# A minibinder for a UvrD-like helicase C-terminal domain

The target is a UvrD-like helicase C-terminal domain-containing protein from Actinomycetes, and the sequence here may be just one domain of it. Its site is mostly helical, with neighbouring strands and loops. The binder has 65 residues. All structures and binding outcomes below come from computation, not from measurement.

Target sequence: MRSSGIVPWDLAVTPTALTDATVQAVQRLQQRWSSGTVGVIAPEARIAGLRAALNSVPVLTATQFKGLEWDATVLVDPDGIAGEPRGWNGLYVALTRCTQELGQIRVV

Starting binder: SEYWKELFPNPATYLIHKSILRRHLKADESSYRRAARELRDVLKEEKPNFDEEDFELFLKEVEND

Predicted starting complex, target first:
Amino acid sequence: MRSSGIVPWDLAVTPTALTDATVQAVQRLQQRWSSGTVGVIAPEARIAGLRAALNSVPVLTATQFKGLEWDATVLVDPDGIAGEPRGWNGLYVALTRCTQELGQIRVV
Amino acid sequence: SEYWKELFPNPATYLIHKSILRRHLKADESSYRRAARELRDVLKEEKPNFDEEDFELFLKEVEND
Repeated sequence: MRSSGIVPWDLAVTPTALTDATVQAVQRLQQRWSSGTVGVIAPEARIAGLRAALNSVPVLTATQFKGLEWDATVLVDPDGIAGEPRGWNGLYVALTRCTQELGQIRVV
Repeated sequence: SEYWKELFPNPATYLIHKSILRRHLKADESSYRRAARELRDVLKEEKPNFDEEDFELFLKEVEND
């Protein structure tokens, strides 16, 4: 499915570093995919905080994300997403919408 | 082997689900069994050709890394 050949990347951060790490990752993806779309998937509990720091890209729950298609996606706190009601279903379906590059930022 | 292509639509989905289950496995056995059961139910719902043997191979991969 993915045509870019880019291997999904994985970054582990502390809770206090999560927002800044997401901002930096989005900036790098926007540079790489300057003619495309970049989106952020996060657990519902983190949406407001991430949107406050990221006004240049959509920040969506897995359910909201599945209706769109993205060149690049940052997956924030995938354990948190999977722990939501029907979170495994949302995560599975949402990831089908990522076409070129995917990375995850895990909270440790 | 490439059995995971029967369960997951792309490498990213495969790797992310594997990593989440591994973290549950390292945390405790009951957490892992619950997470694995929930994922199995999702795959049955989303994949019309879901095969129990493919899923068992996936779990063996999660457990044997």

## The Asp79 edge

Benchmarked against the starting binder, our first working design, Arg23Tyr ranks lower for predicted binding. Arg23, on the binder's second helix, forms a salt bridge with target Asp79, despite the like charge of target Arg106 nearby. Tyrosine cannot keep that charge pair, a plausible cause of the loss, though the variant has no reliable pose.

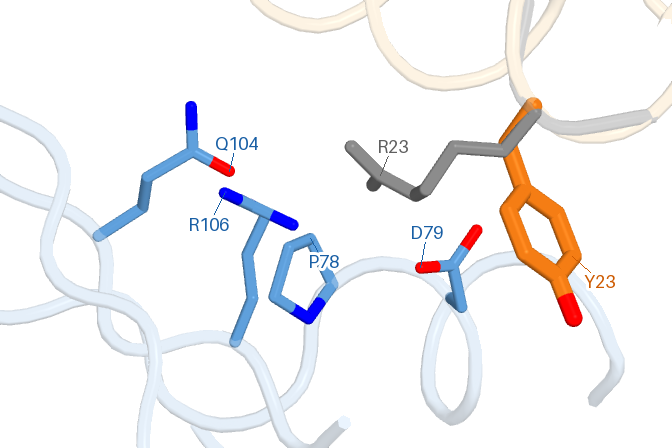
Arg23Tyr laid onto the earlier pose near target Asp79 and Arg106, with the old side chain gray, the new one orange and target residues blue. Throughout, dashed lines are the polar contacts of just the one model drawn; some don't hold up in repeat predictions, and the text doesn't count them.

One would expect the next design, combining Arg23Lys, Ala35Val and Leu39Met, to bind more weakly. Lysine keeps the charge but lacks arginine's broad guanidinium group. Ala35 and Leu39, on the binder's third helix, both rest against target Trp88, where altered shapes may fit poorly. The pose is uncertain, and no single substitution can be blamed.

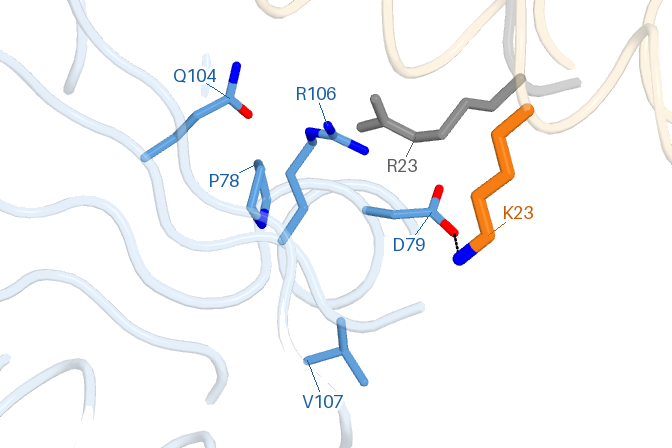
Arg23Lys near target Asp79 and Arg106.

With Arg23Ile and Lys47Met, binding probably deteriorates. Isoleucine offers target Asp79 no charge, while the binder's loop residue Lys47 only grazes target Tyr92 to begin with. The lost salt bridge is the likelier explanation, but the model cannot place this variant dependably.

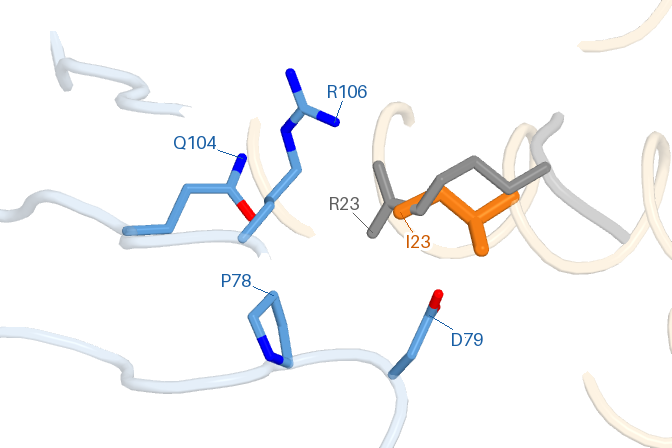
Arg23Ile near target Asp79 and Arg106.

## Around Tyr92 and Leu95

Following Thr13Ile, the complex shows improved predicted binding, and this becomes the working design. On the second helix, Thr13 lies against target Tyr92 and Leu95; isoleucine keeps both and also reaches Thr96. Exchanging a hydroxyl for hydrocarbon, while keeping the branched shape, seems to suit this largely nonpolar patch.

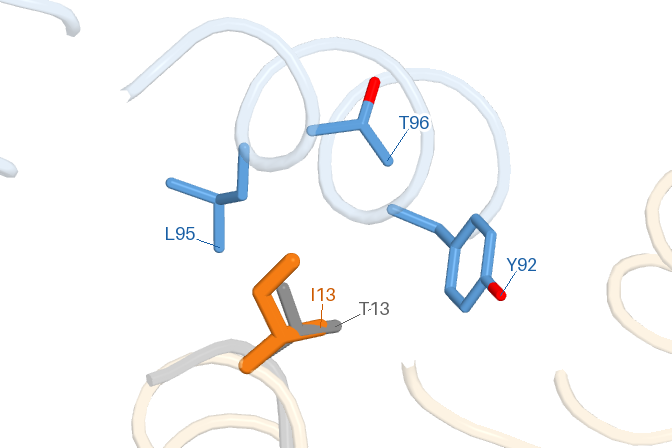
Thr13Ile with target Tyr92, Leu95 and Thr96.

Leu43Tyr is dropped, with far worse computed binding. Leu43 sits on the third helix against target Tyr92. A longer, rigid ring with a polar tip may not fit there, although no trustworthy pose emerges to confirm crowding.

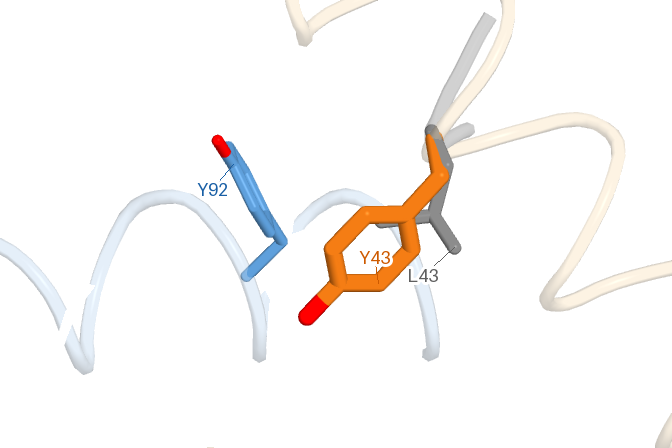
Leu43Tyr beside target Tyr92.

Against the working design, Ile16Gly ranks far lower for predicted binding. In the starting model, this second-helix isoleucine meets target Leu75, Leu95 and Leu102. Glycine removes the nonpolar side chain and tends to loosen helices. Either could matter, and the variant's placement is unresolved.

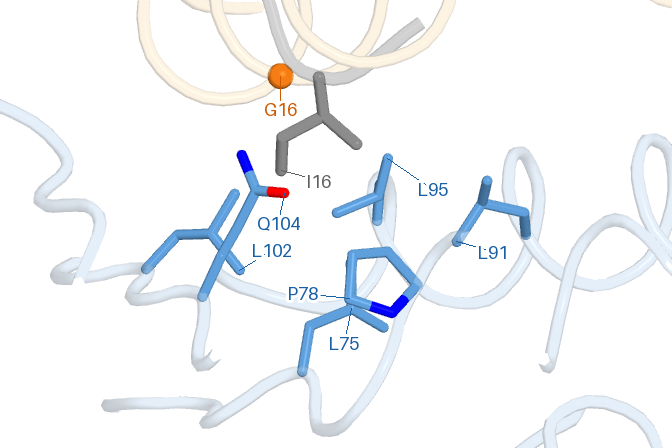
Ile16Gly near target Leu75, Leu95 and Leu102.

One would expect Arg23Tyr with Glu46Leu to bind much more weakly. The bridge to target Asp79 is again impossible. Glu46, on the third helix, lies against target Tyr92 and Val93, and leucine could not make its starting hydrogen bond to Asn89. The loss exceeds that for Arg23Tyr alone, but the background differs and the pose is doubtful, so Glu46Leu's share is unclear.

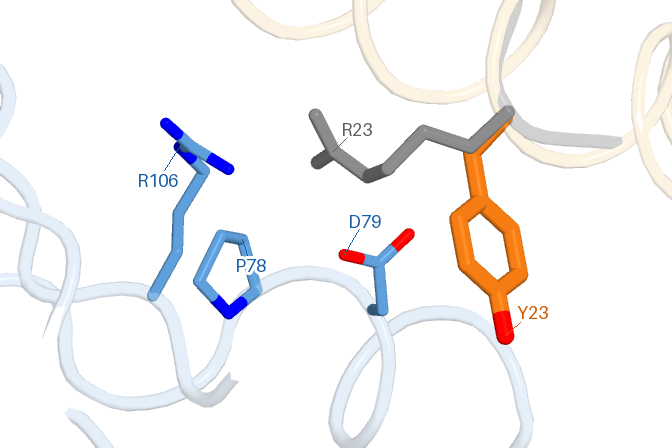
Arg23Tyr laid onto the earlier pose near target Asp79 and Arg106.

## Trp88 and Asn89

With His24Gln, binding probably improves, and the substitution is carried forward. His24, on the second helix, merely brushes target Trp88, and glutamine makes no consistent contact. The contacts do not explain this gain.

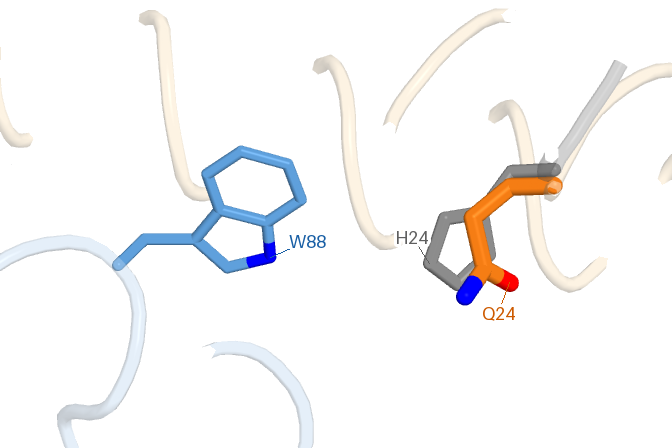
His24Gln near target Trp88.

Following Val42Asn, modelled binding is impaired. Val42, on the third helix, spans target Trp88, Asn89 and Tyr92. Asparagine loses Tyr92, as does binder Ile13, and binder Glu38 leaves Trp88. Hydrogen bonds gained from binder Ala35's backbone to Trp88 and from Glu46 to Asn89 apparently do not compensate. Valine's compact, branched shape may be what matters.

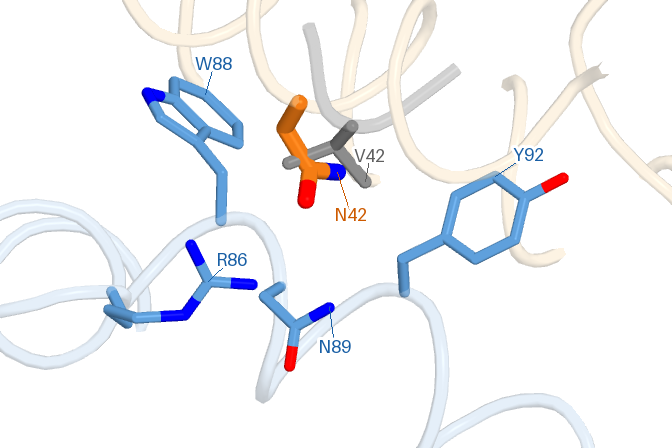
Val42Asn among target Trp88, Asn89 and Tyr92.

The pair His17Phe and Val42Thr is a keeper, predicted to bind better. On the second helix, phenylalanine retains histidine's contacts with target Trp88 and Tyr92 and adds Leu91, as suits a nonpolar ring. Threonine preserves valine's shape and contacts while hydrogen-bonding to the backbone of target Asn89. Binder Pro9 and Glu46 also gain contacts, while Phe8, Ile13 and Ile16 give some up. Both substitutions enter the working design, and the credit cannot be divided.

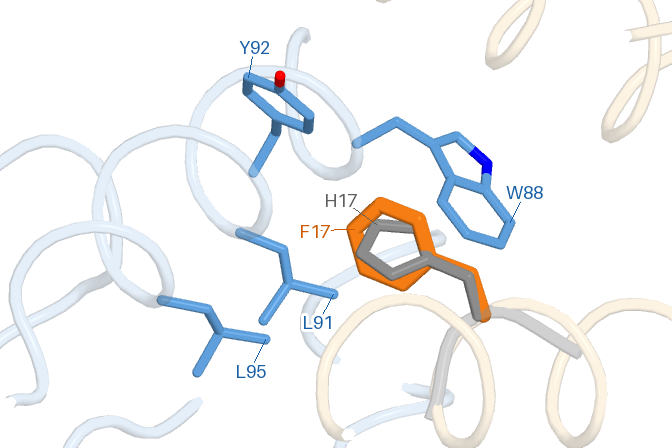
His17Phe with target Trp88, Leu91 and Tyr92.

Benchmarked against that design, the combination of Ile16Tyr, Phe17Ile and Thr42Gln ranks far lower for predicted binding. Tyr16 extends beyond target Leu102 to Pro8, Leu75, Leu95 and Gln104, and hydrogen-bonds to the Trp9 backbone. Ile17 trades target Leu91 for Leu95. Gln42 still hydrogen-bonds to Asn89 but loses Trp88, and binder Gln24 gains hydrogen bonds to the target. These additions may come at the expense of a snug fit around Trp88, though no substitution is isolated.

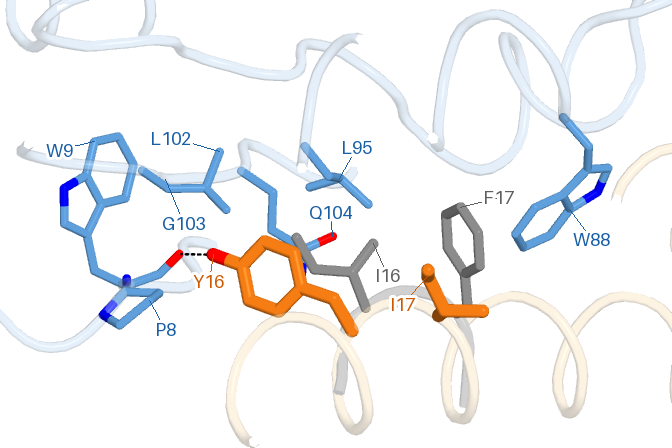
Ile16Tyr and Phe17Ile near target Pro8, Trp9, Trp88, Leu95 and Leu102.

One would expect Glu45Lys to bind more weakly than the working design. Either side chain at this third-helix position only skims target Asn89, and binder Ile20 loses its contact with Ala82. In the starting model, however, Glu45 pairs with target Arg86, so placing a positive charge nearby may be unfavorable.

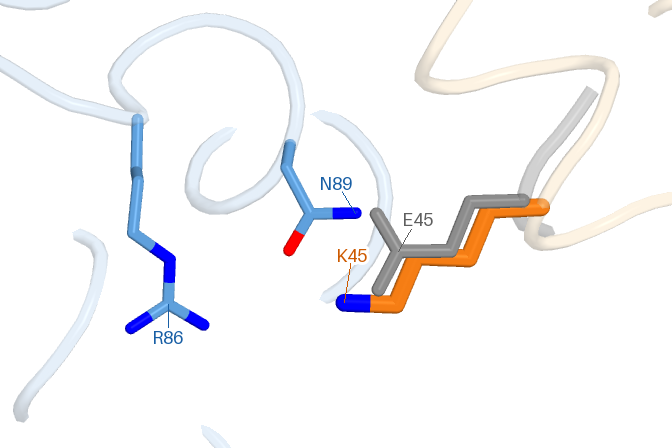
Glu45Lys near target Arg86 and Asn89.

## Thr96 and the margins of the site

With Ile13Trp, binding probably deteriorates sharply. Tryptophan keeps target Leu95 and Thr96, reaches Tyr92 and hydrogen-bonds to the Leu95 backbone. Despite some gains elsewhere, binder Pro9 loses Tyr92 and Thr96, and Thr42 loses Trp88. The bulky ring seems to displace its neighbours in a space that accommodates isoleucine.

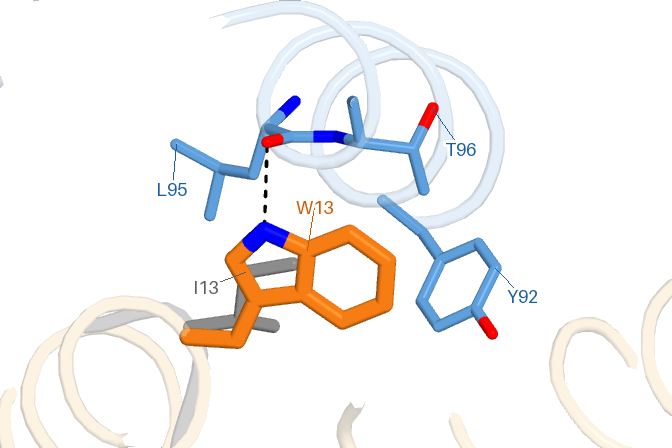
Ile13Trp with target Tyr92, Leu95 and Thr96.

Following Leu7Ile, Arg34Lys and Ala35Gly, computed binding improves, and all are carried forward. Position 7, on the first helix, stays marginal to target Tyr92, and position 34 stays without a lasting contact. Gly35 largely withdraws from target Trp88. Meanwhile binder Glu38 gains Trp88 and Phe17 gains Leu95, while Pro9 loses Thr96 and Ile16 loses Leu102. Removing the methyl at 35 might let the helices settle differently, but the cause remains open.

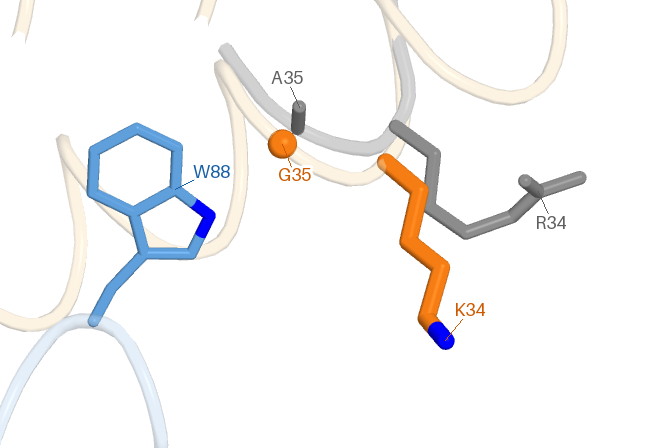
Ala35Gly and Arg34Lys near target Trp88.

Asn10Ala is set aside, as it is predicted to bind worse. This binder loop asparagine lightly touches target Arg2 and Leu95; alanine holds neither, though binder Ile16 regains Leu102. Asn10 hydrogen-bonds to the Leu95 backbone in the starting model, so a side chain able to make polar contacts may help here.

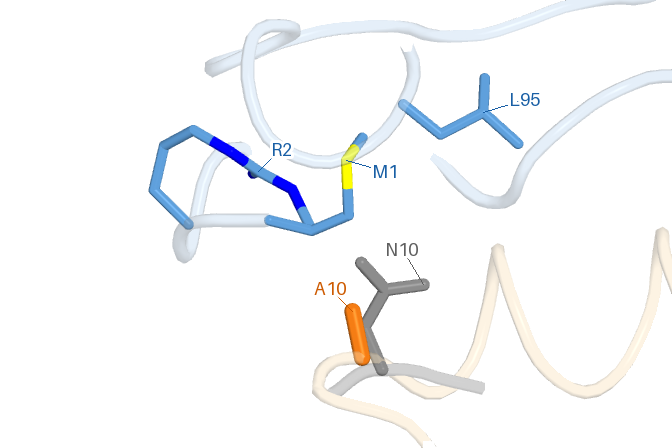
Asn10Ala near target Arg2 and Leu95.

The design with Asn10Tyr, Ala12Val and Ile13Met ranks about level with the working design for predicted binding, and is not adopted. Tyr10 hydrogen-bonds to the backbone of target Met1 and contacts Thr96. Val12 adds Met1 and Leu102 to alanine's contact with Pro8, while Met13 keeps Leu95 and exchanges Thr96 for Tyr92. The wider footprint brings no net benefit, though individual effects could cancel.

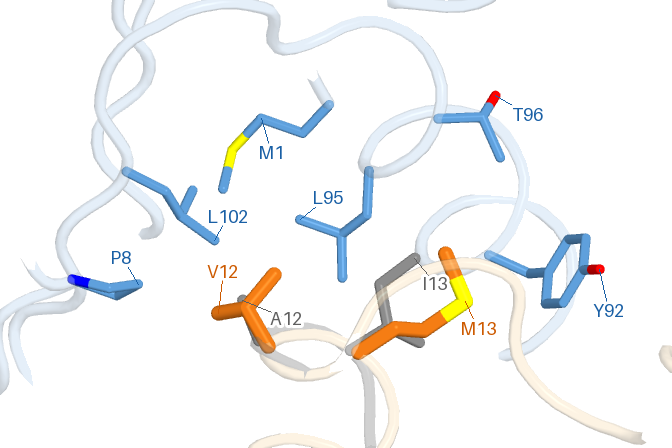
Ile13Met and Ala12Val near target Met1, Pro8, Tyr92, Leu95 and Leu102.

## The whole interface

The best design carries Leu7Ile, Thr13Ile, His17Phe, His24Gln, Arg34Lys, Ala35Gly and Val42Thr. It is predicted to bind far better than the start, with a confidently modelled interface.

Final binder: SEYWKEIFPNPAIYLIFKSILRRQLKADESSYRKGARELRDTLKEEKPNFDEEDFELFLKEVEND

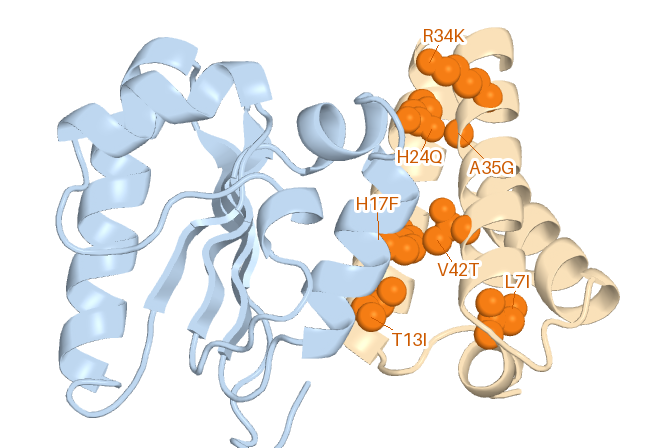
The final complex, with the target pale blue, the binder pale orange and side chains that differ from the start as orange spheres.

The predictions favor nonpolar packing around target Trp88, Leu91, Tyr92 and Leu95. On the binder, that means a medium-sized aliphatic residue at 13, phenylalanine at 17 and leucine at 43, supported by Pro9, Ile20, Leu21 and Leu39. Position 42 appears to want a small branched side chain, with threonine able to hydrogen-bond to target Asn89. Phe17 and Thr42 are supported only as a pair. Ile16 is worth retaining, although it has no firm contact in the final model.

At the edges, the models favor binder Arg23 opposite target Asp79, Glu45 opposite Arg86, Glu46 near Asn89, and a polar residue at 10. They argue against tryptophan at 13, tyrosine at 43, glycine at 16, asparagine at 42, replacing Arg23 and reversing the charge at 45. Extra contacts alone do not ensure better predicted binding, particularly when the packing around Trp88 and Tyr92 is disturbed.